Designing a nanobody against a bacterial MoaD/ThiS family protein

The site on this bacterial MoaD/ThiS family protein mixes arginines, hydrophobic side chains and glycine-rich loops across a set of strands. The chemical problem is to cover the nonpolar parts while giving nearby charges and backbone groups suitable partners, since a polar group that is buried without a partner loses its water for nothing.

Target sequence: MNQSETITITYLNRNGGGFAERVDLVQGTTIGQFLNQRDISVEHFTIRIVRGSQGGFTPSSDEPLQEGDRLSCVPLKIEGAIQA

Starting nanobody sequence: QVQLVESGGGSVQAGGSLRLSCAASGSTLRTYVVGWFRQAPGKEREGVAALFPEEGFTYYADSVKGRFTVSLDNAKNTVYLQMNSLKPEDTALYYCAAVDDLYGPLLKPSNYDYWGQGTQVTVSA

Structure prediction before any mutation:
């Protein structure tokens, strides 16, 4: 079997069981691929990445995950508390 | 490298409220994981709450759920622990802690690298 380079990320699942999951992924794995592998639907939440000191951002599905990323599912929340 | 200083501890009667502050310097807390811990005399240090400030993700120990709330003020680089409906069992030295990369249990003290010196909370019956 060929050795493939892997990255390690921290995954915070949306239900929060008091545990930050360490996940090893093949280098080049995108957000979309990760979500599909885990059968994660983002219908009710936003995906956030915290990467180093850059602060957080919401990635596109094509965004490659990187070593040390912190990936979380954040419930959708409308500022101001008014839903149409 | 972040330095943490807690404040806001004191004495209060049961049913009262206190707000603890954890002021950070050296680095912004925004991308850290921040935890609140406490240690009563003769007991092990236990996790109270965790906050992922940028994500807005929070987690609470069952013993404080519904009574305690964590929050961040980015402009002041300060995390707060709002403690309501305090009980004598909440009497402890309270610590804030931070880490930039957390793996495993969110309320495990050994997962946090940076610690304040603590602030005393005393709740009388």
């Amino acid at each position: 079997m060929n050795q493939s380079e892997t990255i390690t990320i921290t995954y915070l699942n949306r239900n929060g069981g008091g545990f930050a999951e360490r996940v090893d992924l093949v280098q080049g794995t995108t957000i979309g691929q990760f979500l599909n592998q885990r059968d994660i639907s983002v219908e009710h939440f936003t995906i956030r990445i915290v990467r180093g000191s850059q602060g957080g951002f919401t990635p596109s599905s094509d965004e490659p995950l990187q070593e040390g990323d912190r990936l979380s599912c954040v419930p959708l929340k409308i500022e101001g508390a008014i839903q149409a | 490298q972040v330095q943490l200083v807690e404040s806001g501890g004191g004495s209060v009667q049961a049913g009262g409220s206190l707000r603890l502050s954890c002021a950070a310097s050296g680095s912004t807390l925004r991308t850290y994981v921040v935890g609140w811990f406490r240690q009563a005399p003769g007991k092990e240090r236990e996790g109270v709450a965790a906050l992922f400030p940028e994500e807005g993700f929070t987690y609470y120990a069952d013993s404080v759920k519904g009574r305690f709330t964590v929050s961040l003020d980015n402009a002041k680089n300060t995390v707060y622990l709002q403690m309501n409906s305090l009980k004598p069992e909440d009497t402890a030295l309270y610590y804030c802690a931070a880490v930039d990369d957390l793996y495993g249990p969110l309320l495990k003290p050994s997962n946090y690298d940076y610690w304040g010196q603590g602030t005393q909370v005393t709740v009388s019956a």

All structures and outcomes here are model predictions, not experimental measurements. Residues are numbered sequentially along each chain, without an antibody numbering scheme. Each design is compared with the baseline, the best design so far. Mutations are always in the nanobody, which begins with CDR1 and CDR2 near the target's Val50 and Arg70, and CDR3 along its Gly18 to Arg22.

Gly104Met, in CDR3, is predicted to bind far more weakly. The glycine makes a backbone-to-backbone hydrogen bond with the target's Ala20, whereas the methionine design has no reliable docked structure. Such a close approach may leave no room for a side chain, or may need a backbone shape that glycine adopts most easily.

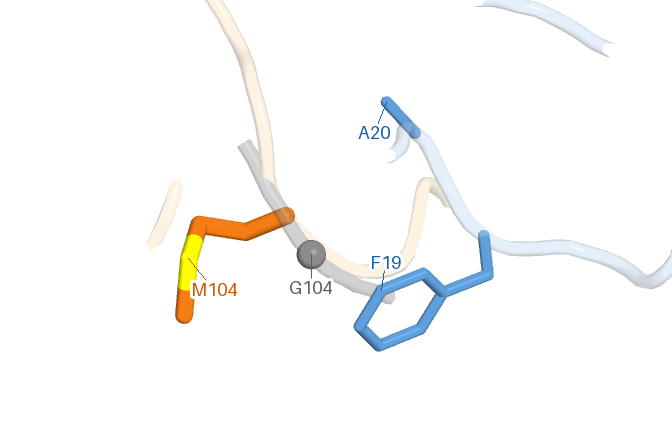
Gly104Met laid onto the baseline pose near target Phe19 and Ala20, with the old residue in gray, the new one in orange and target residues in blue. Only one of the repeated predictions is pictured each time, with dashes for its possible hydrogen bonds; the text follows the consensus of the predictions, so the two can differ.

Glu55Arg, in CDR2, causes a large decrease in predicted affinity. Glu55 rests against the target's Val50 and forms a salt bridge with its Arg70. With arginine, no binding arrangement can be trusted, probably because an attractive pair has become two neighboring positive charges.

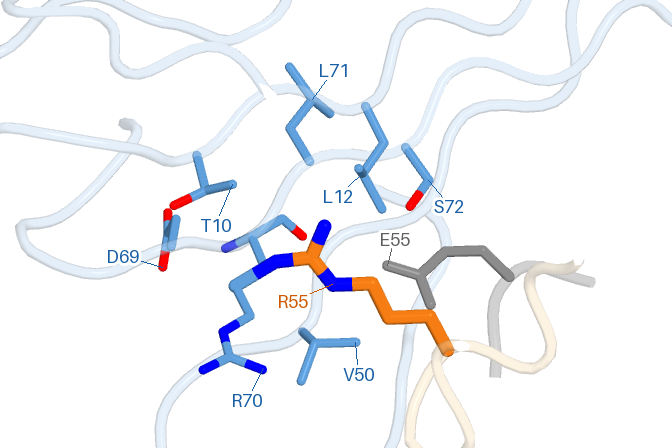
Glu55Arg with target residues including Leu12, Val50, Arg70 and Ser72.

Glu55Asp + Leu102Ile + Tyr103Glu is predicted to bind much more tightly and becomes the baseline. The shorter Asp55 keeps the salt bridge to the target's Arg70 and the contact with Val50, and adds a hydrogen bond to Ser72. In CDR3, Leu102 only grazed the target's Thr10 and Ala20, while Ile102 hydrogen-bonds through its backbone to Arg22. Glu103 lies against that arginine, as the tyrosine did.

Elsewhere, the nanobody's Phe57 and Leu106 reach the target's Leu12. Its Thr31 lets go of the target's Val50 and Arg70, and its Glu54 loses a hydrogen bond to the target's Gly56. The mutations arrive together, so none can be credited alone.

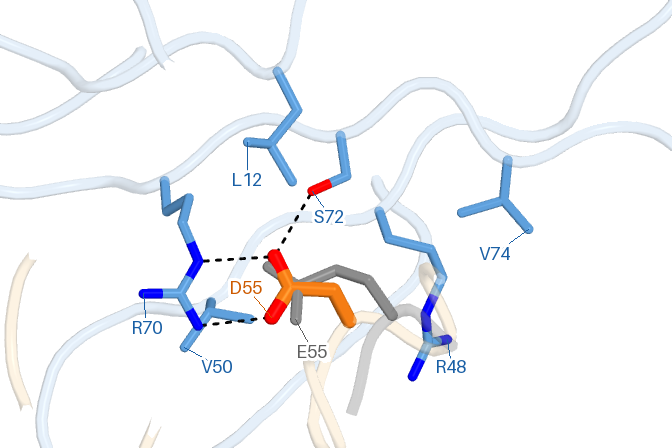
Glu55Asp with target residues including Val50, Arg70 and Ser72.

With Asp101Glu, in CDR3, predicted affinity decreases. Asp101 forms a salt bridge with the target's Arg22, but glutamate finds no lasting partner, and the backbone bond from the nanobody's Ile102 to Arg22 also disappears. The charge is unchanged, so the extra methylene seems to misplace the carboxylate.

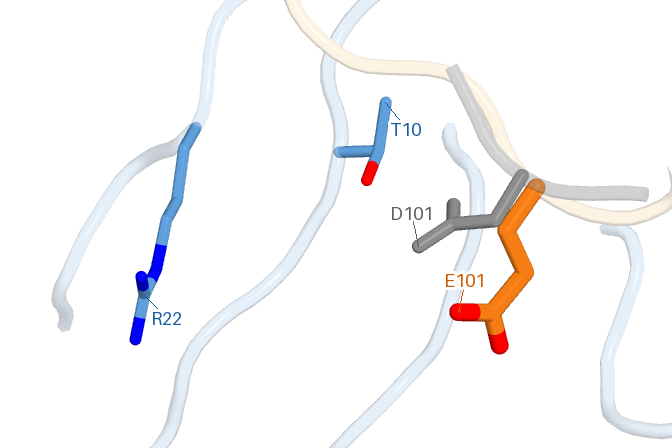
Asp101Glu beside target Thr10 and Arg22.

Asp101Pro is predicted to be severely damaging. Proline merely brushes the target's Arg22, and the Ile102 backbone bond is lost again. Over in CDR2, Asp55 gives up its salt bridge to the target's Arg70 and its packing on Ser72. Besides removing the charge, the proline ring may constrain CDR3 in a way that disturbs the wider interface.

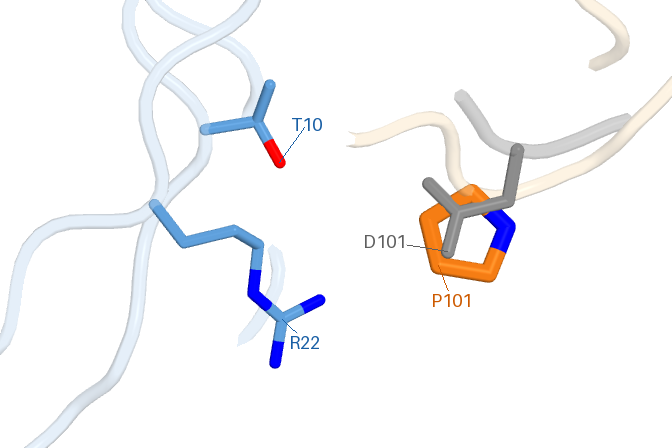
Asp101Pro beside target Thr10 and Arg22.

Gly56Asp + Ile102Val + Gly104Asp is predicted to bind far more weakly. In the baseline, the nanobody's Gly56 in CDR2 lightly touches the target's Val74, while Ile102 and Gly104 bond through their backbones to its Arg22 and Ala20. The new design yields no dependable pose. Replacing Gly104 is a plausible cause, given the methionine result, but the effects cannot be separated.

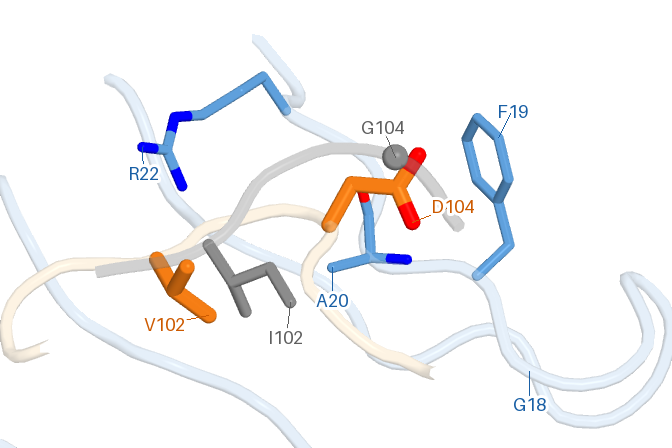
Gly104Asp and Ile102Val laid onto the baseline pose near target Gly18, Phe19, Ala20 and Arg22.

Asp101Asn lowers predicted affinity. Asparagine is close to aspartate in shape but neutral, and trades the salt bridge with the target's Arg22 for a faint contact with Thr10. The nanobody's Ile102 also loses its bond to Arg22, and its Leu106 leaves the target's Leu12. Together, the substitutions at 101 suggest a need for both negative charge and short reach.

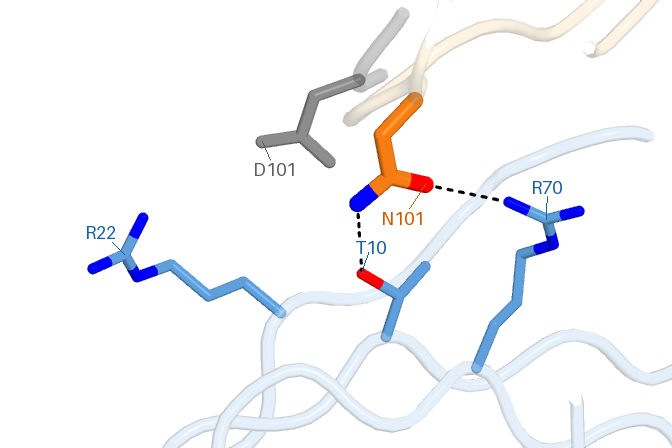
Asp101Asn with target Thr10, Arg22 and Arg70.

For Leu106Asn, in CDR3, predicted affinity decreases sharply. Leucine covers the target's Leu12, Gly18, Phe19 and Ala20, and pairs its backbone with Gly18. Asparagine keeps that hydrogen bond but packs only on Gly18 and Phe19. The pose shifts, with the nanobody's Asp55 moving from the target's Val50 to Leu12 and its Glu54 regaining the bond to the target's Gly56. A small amide appears to be a poor cover for this largely nonpolar patch.

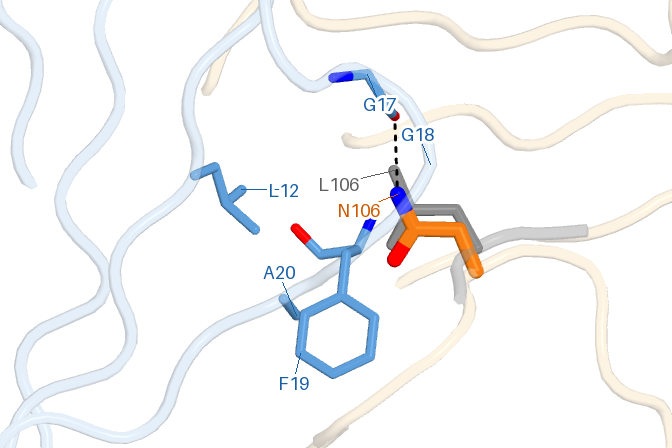
Leu106Asn with target Leu12, Gly17, Gly18, Phe19 and Ala20.

Glu54Leu, in CDR2, is predicted to be advantageous and is carried forward. Glu54 had a salt bridge to the target's Arg48 in the starting design, but in the current baseline it only leans on Val50. Leucine packs against the target's Val50, Ser53 and Gly55, and makes a backbone-to-backbone hydrogen bond with its Gly56. A hydrocarbon probably suits this spot better than an unpaired carboxylate.

The surrounding contacts adjust as well. The nanobody's Tyr59 reaches the target's Arg14, its Asp55 exchanges Ser72 for Leu12, and its Leu106 slips off Leu12.

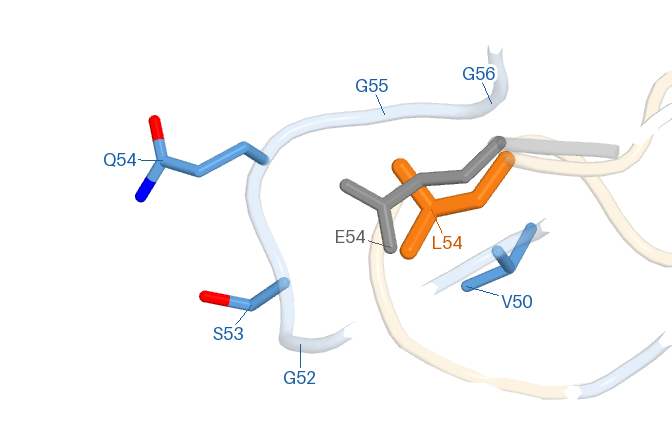
Glu54Leu with target Val50 and the loop from Gly52 to Gly56.

Asp100Glu, in CDR3, leaves predicted affinity essentially unchanged and is not kept. Neither acid holds a persistent contact with the target. The same lengthening that is costly at neighboring position 101 seems harmless where there is no partner to stay aligned with.

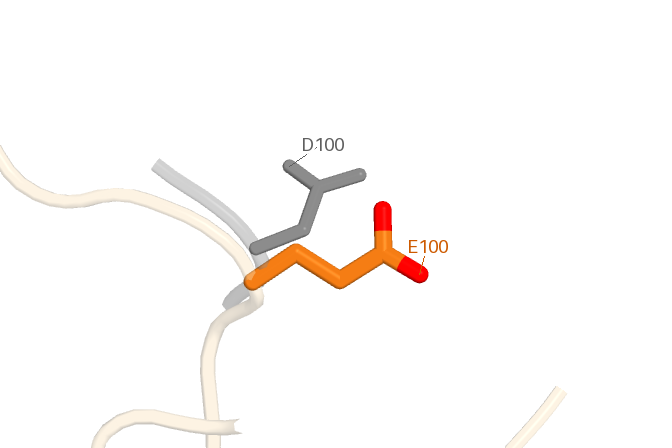
Asp100Glu, with no target residue near enough to be drawn.

Leu106Tyr is predicted to be tolerated, without a gain, so leucine stays. Tyrosine retains leucine's contacts with the target's Gly18, Phe19 and Ala20, extends to Leu12 and Asn13, and adds hydrogen bonds to the backbones of Asn13 and Phe19. These richer contacts do not explain the flat result, although the cost of taking a hydroxyl out of water may offset them.

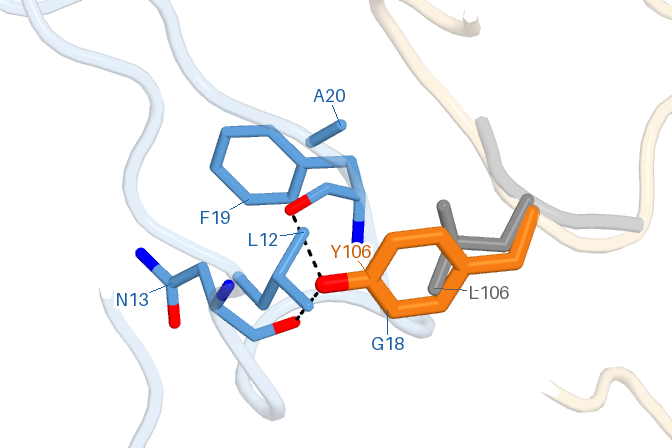
Leu106Tyr with target Leu12, Asn13, Gly18, Phe19 and Ala20.

With Leu106Phe, predicted affinity increases, and this design becomes the baseline. Phenylalanine preserves the backbone bond to the target's Gly18 and the packing on Gly18, Phe19 and Ala20, and also reaches Leu12. The likely benefit is broader nonpolar coverage than leucine gives, without tyrosine's hydroxyl to accommodate.

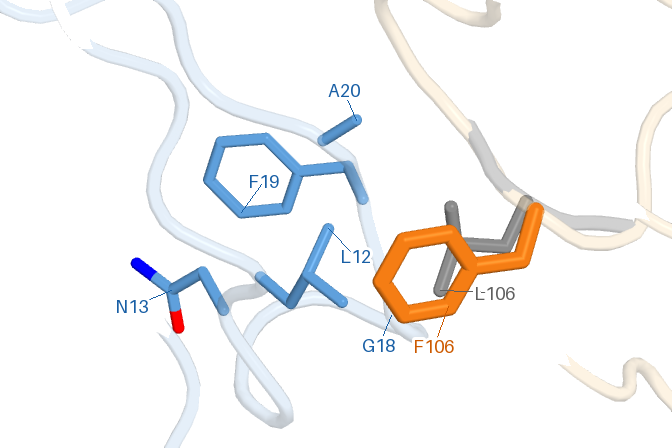
Leu106Phe with target Leu12, Asn13, Gly18, Phe19 and Ala20.

Ile102Leu makes little difference to predicted affinity, and isoleucine is retained. Both residues bond to the target's Arg22 through the backbone, which may be why the branching of the side chain hardly matters. The nanobody's Phe106 picks up a contact with the target's Asn13, to no evident benefit.

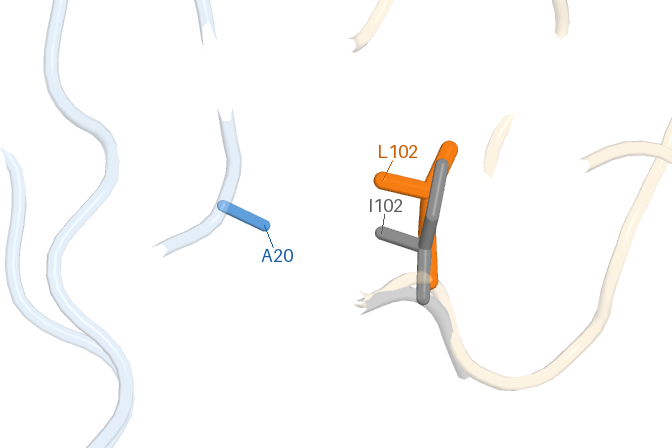
Ile102Leu beside target Ala20.

Arg30Leu, in CDR1, is predicted to be neutral and is not adopted. Arginine only skims the target's Ser53, Gln54 and Gly55, and leucine makes no consistent contact. This position appears to lie at the margin of the interface.

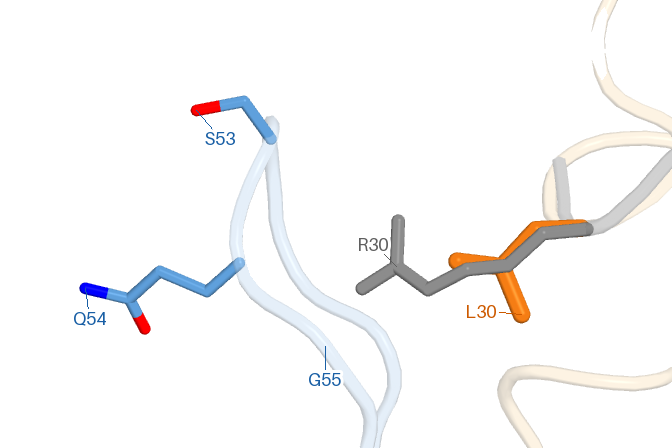
Arg30Leu near target Ser53, Gln54 and Gly55.

Phe106Gln is predicted to bind much more weakly. Glutamine keeps the backbone bond to the target's Gly18 and still packs on Leu12 and Gly18, but no longer on Phe19 and Ala20. CDR2 contacts change too: Asp55 loses the target's Val50 and the Arg70 salt bridge while bonding to Ser72, Phe52 moves from the target's Leu12 to Val50, and Phe57 meets its Arg48. As with asparagine, the backbone bond seems insufficient without a hydrophobic side chain to seat the loop.

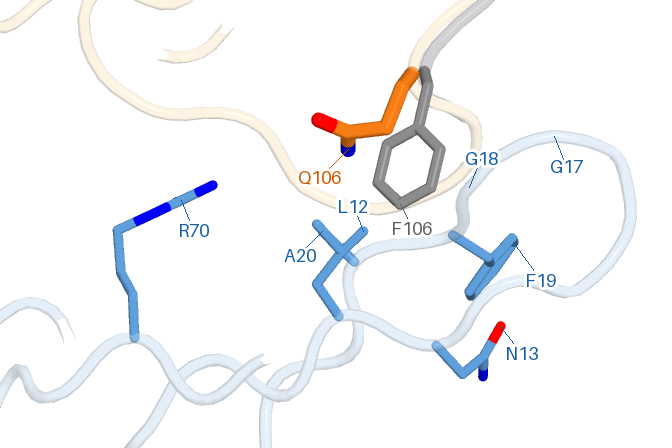
Phe106Gln with target residues including Leu12, Gly18, Phe19, Ala20 and Arg70.

Gly104Phe is predicted to be highly damaging. In place of the complex in which glycine pairs with the backbone of the target's Ala20, there is no convincing pose. An aromatic ring thus fares as methionine did, supporting the idea that this position needs glycine's small size or flexibility.

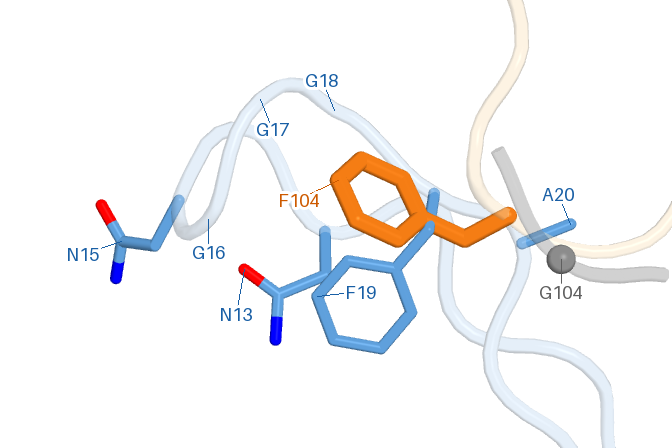
Gly104Phe laid onto the baseline pose near target Asn13 and Asn15 through Ala20.

Ile102Thr is predicted to be tolerated but offers no advantage, so the baseline stands. Threonine loses the backbone bond to the target's Arg22 and sits only loosely against Ala20 and Arg22. Meanwhile the nanobody's Asp101 gains a salt bridge to the target's Arg70, and its Phe106 touches Asn13. These may compensate, or the lost bond may contribute little.

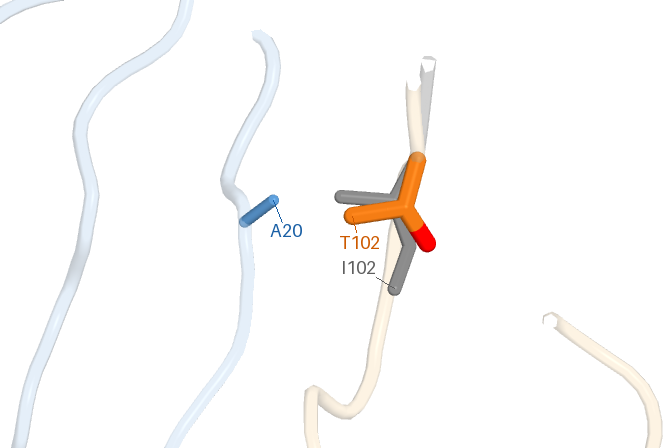
Ile102Thr beside target Ala20.

Under Glu103Tyr, predicted affinity holds about level, and glutamate is kept. In this baseline Glu103 both packs against the target's Arg22 and forms a salt bridge with it, while tyrosine only packs. The Ile102 backbone bond to Arg22 goes, and Asp101 again gains the target's Arg70. A charge at 103 therefore looks dispensable in this setting.

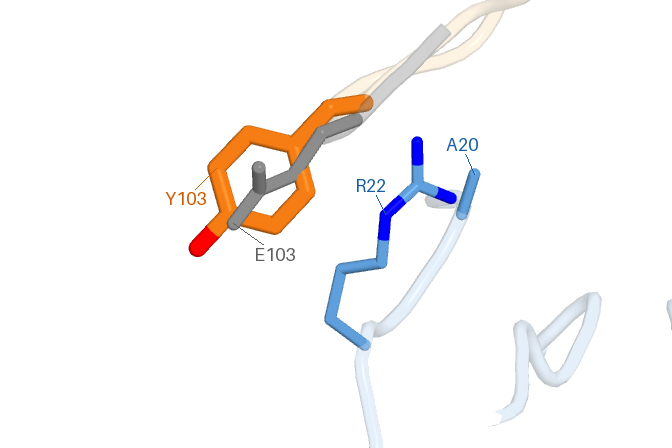
Glu103Tyr with target Ala20 and Arg22.

Leu54Val + Ile102Leu + Phe106Tyr is predicted to bind more weakly and is set aside. Valine packs on the target's Val50 and Gly55 but lacks leucine's backbone bond to its Gly56. Leu102 only grazes the target's Ala20 and Arg22, losing the bond to the arginine. Tyr106 keeps the ring contacts and adds hydrogen bonds to the backbones of the target's Asn13 and Phe19. Because Ile102Leu was neutral alone, suspicion falls on positions 54 and 106, though neither is isolated here.

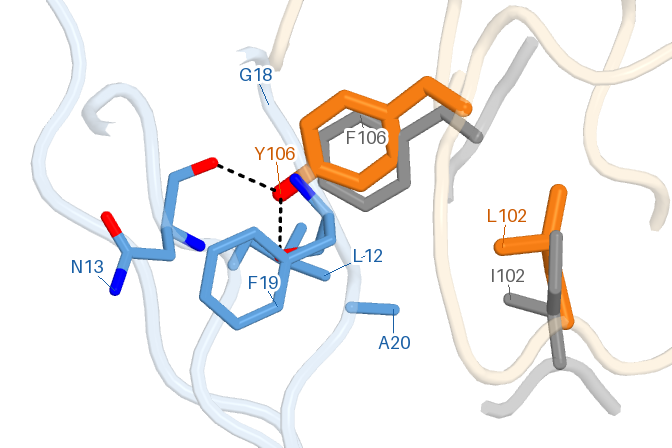
Phe106Tyr and Ile102Leu with target Leu12, Asn13, Gly18, Phe19 and Ala20.

The best design overall carries Glu54Leu + Glu55Asp + Leu102Ile + Tyr103Glu + Leu106Phe. It is predicted to bind far more tightly than the starting nanobody, with a confidently modelled interface.

Final sequence: QVQLVESGGGSVQAGGSLRLSCAASGSTLRTYVVGWFRQAPGKEREGVAALFPLDGFTYYADSVKGRFTVSLDNAKNTVYLQMNSLKPEDTALYYCAAVDDIEGPFLKPSNYDYWGQGTQVTVSA

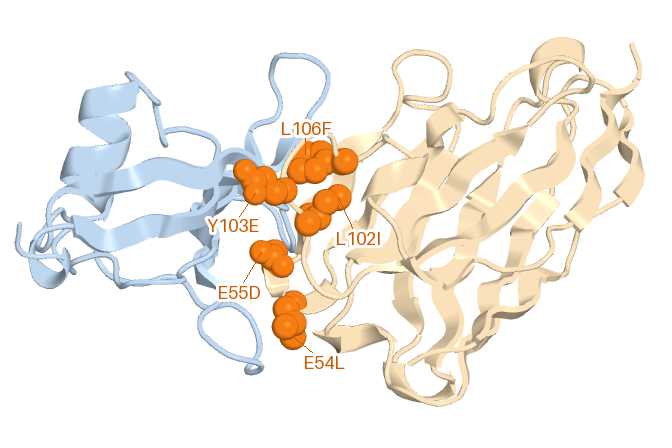
The whole final complex, with the target in pale blue, the nanobody in pale orange and the side chains that differ from the start as orange spheres.

The predictions favor a CDR3 that pairs its backbone with the target's Gly18 and Ala20. Position 104 is best left as glycine, and 106 wants a large hydrophobic side chain over the target's Leu12, Phe19 and Ala20, with phenylalanine the best of those tried. At 101 they favor aspartate, short and negative, facing the target's Arg22. Positions 30, 100, 102 and 103 tolerate the single substitutions tried.

In CDR2 they favor leucine at 54 against the target's Val50 and an acid at 55 paired with its Arg70. The nanobody's Phe52, Phe57, Thr58 and Tyr59 complete the modelled interface around the target's Leu12, Arg14, Gly17 and Gly18, although they were never varied. The changes to avoid are a side chain at 104, a positive charge at 55, an amide at 106, and a longer, neutral or rigid replacement for Asp101.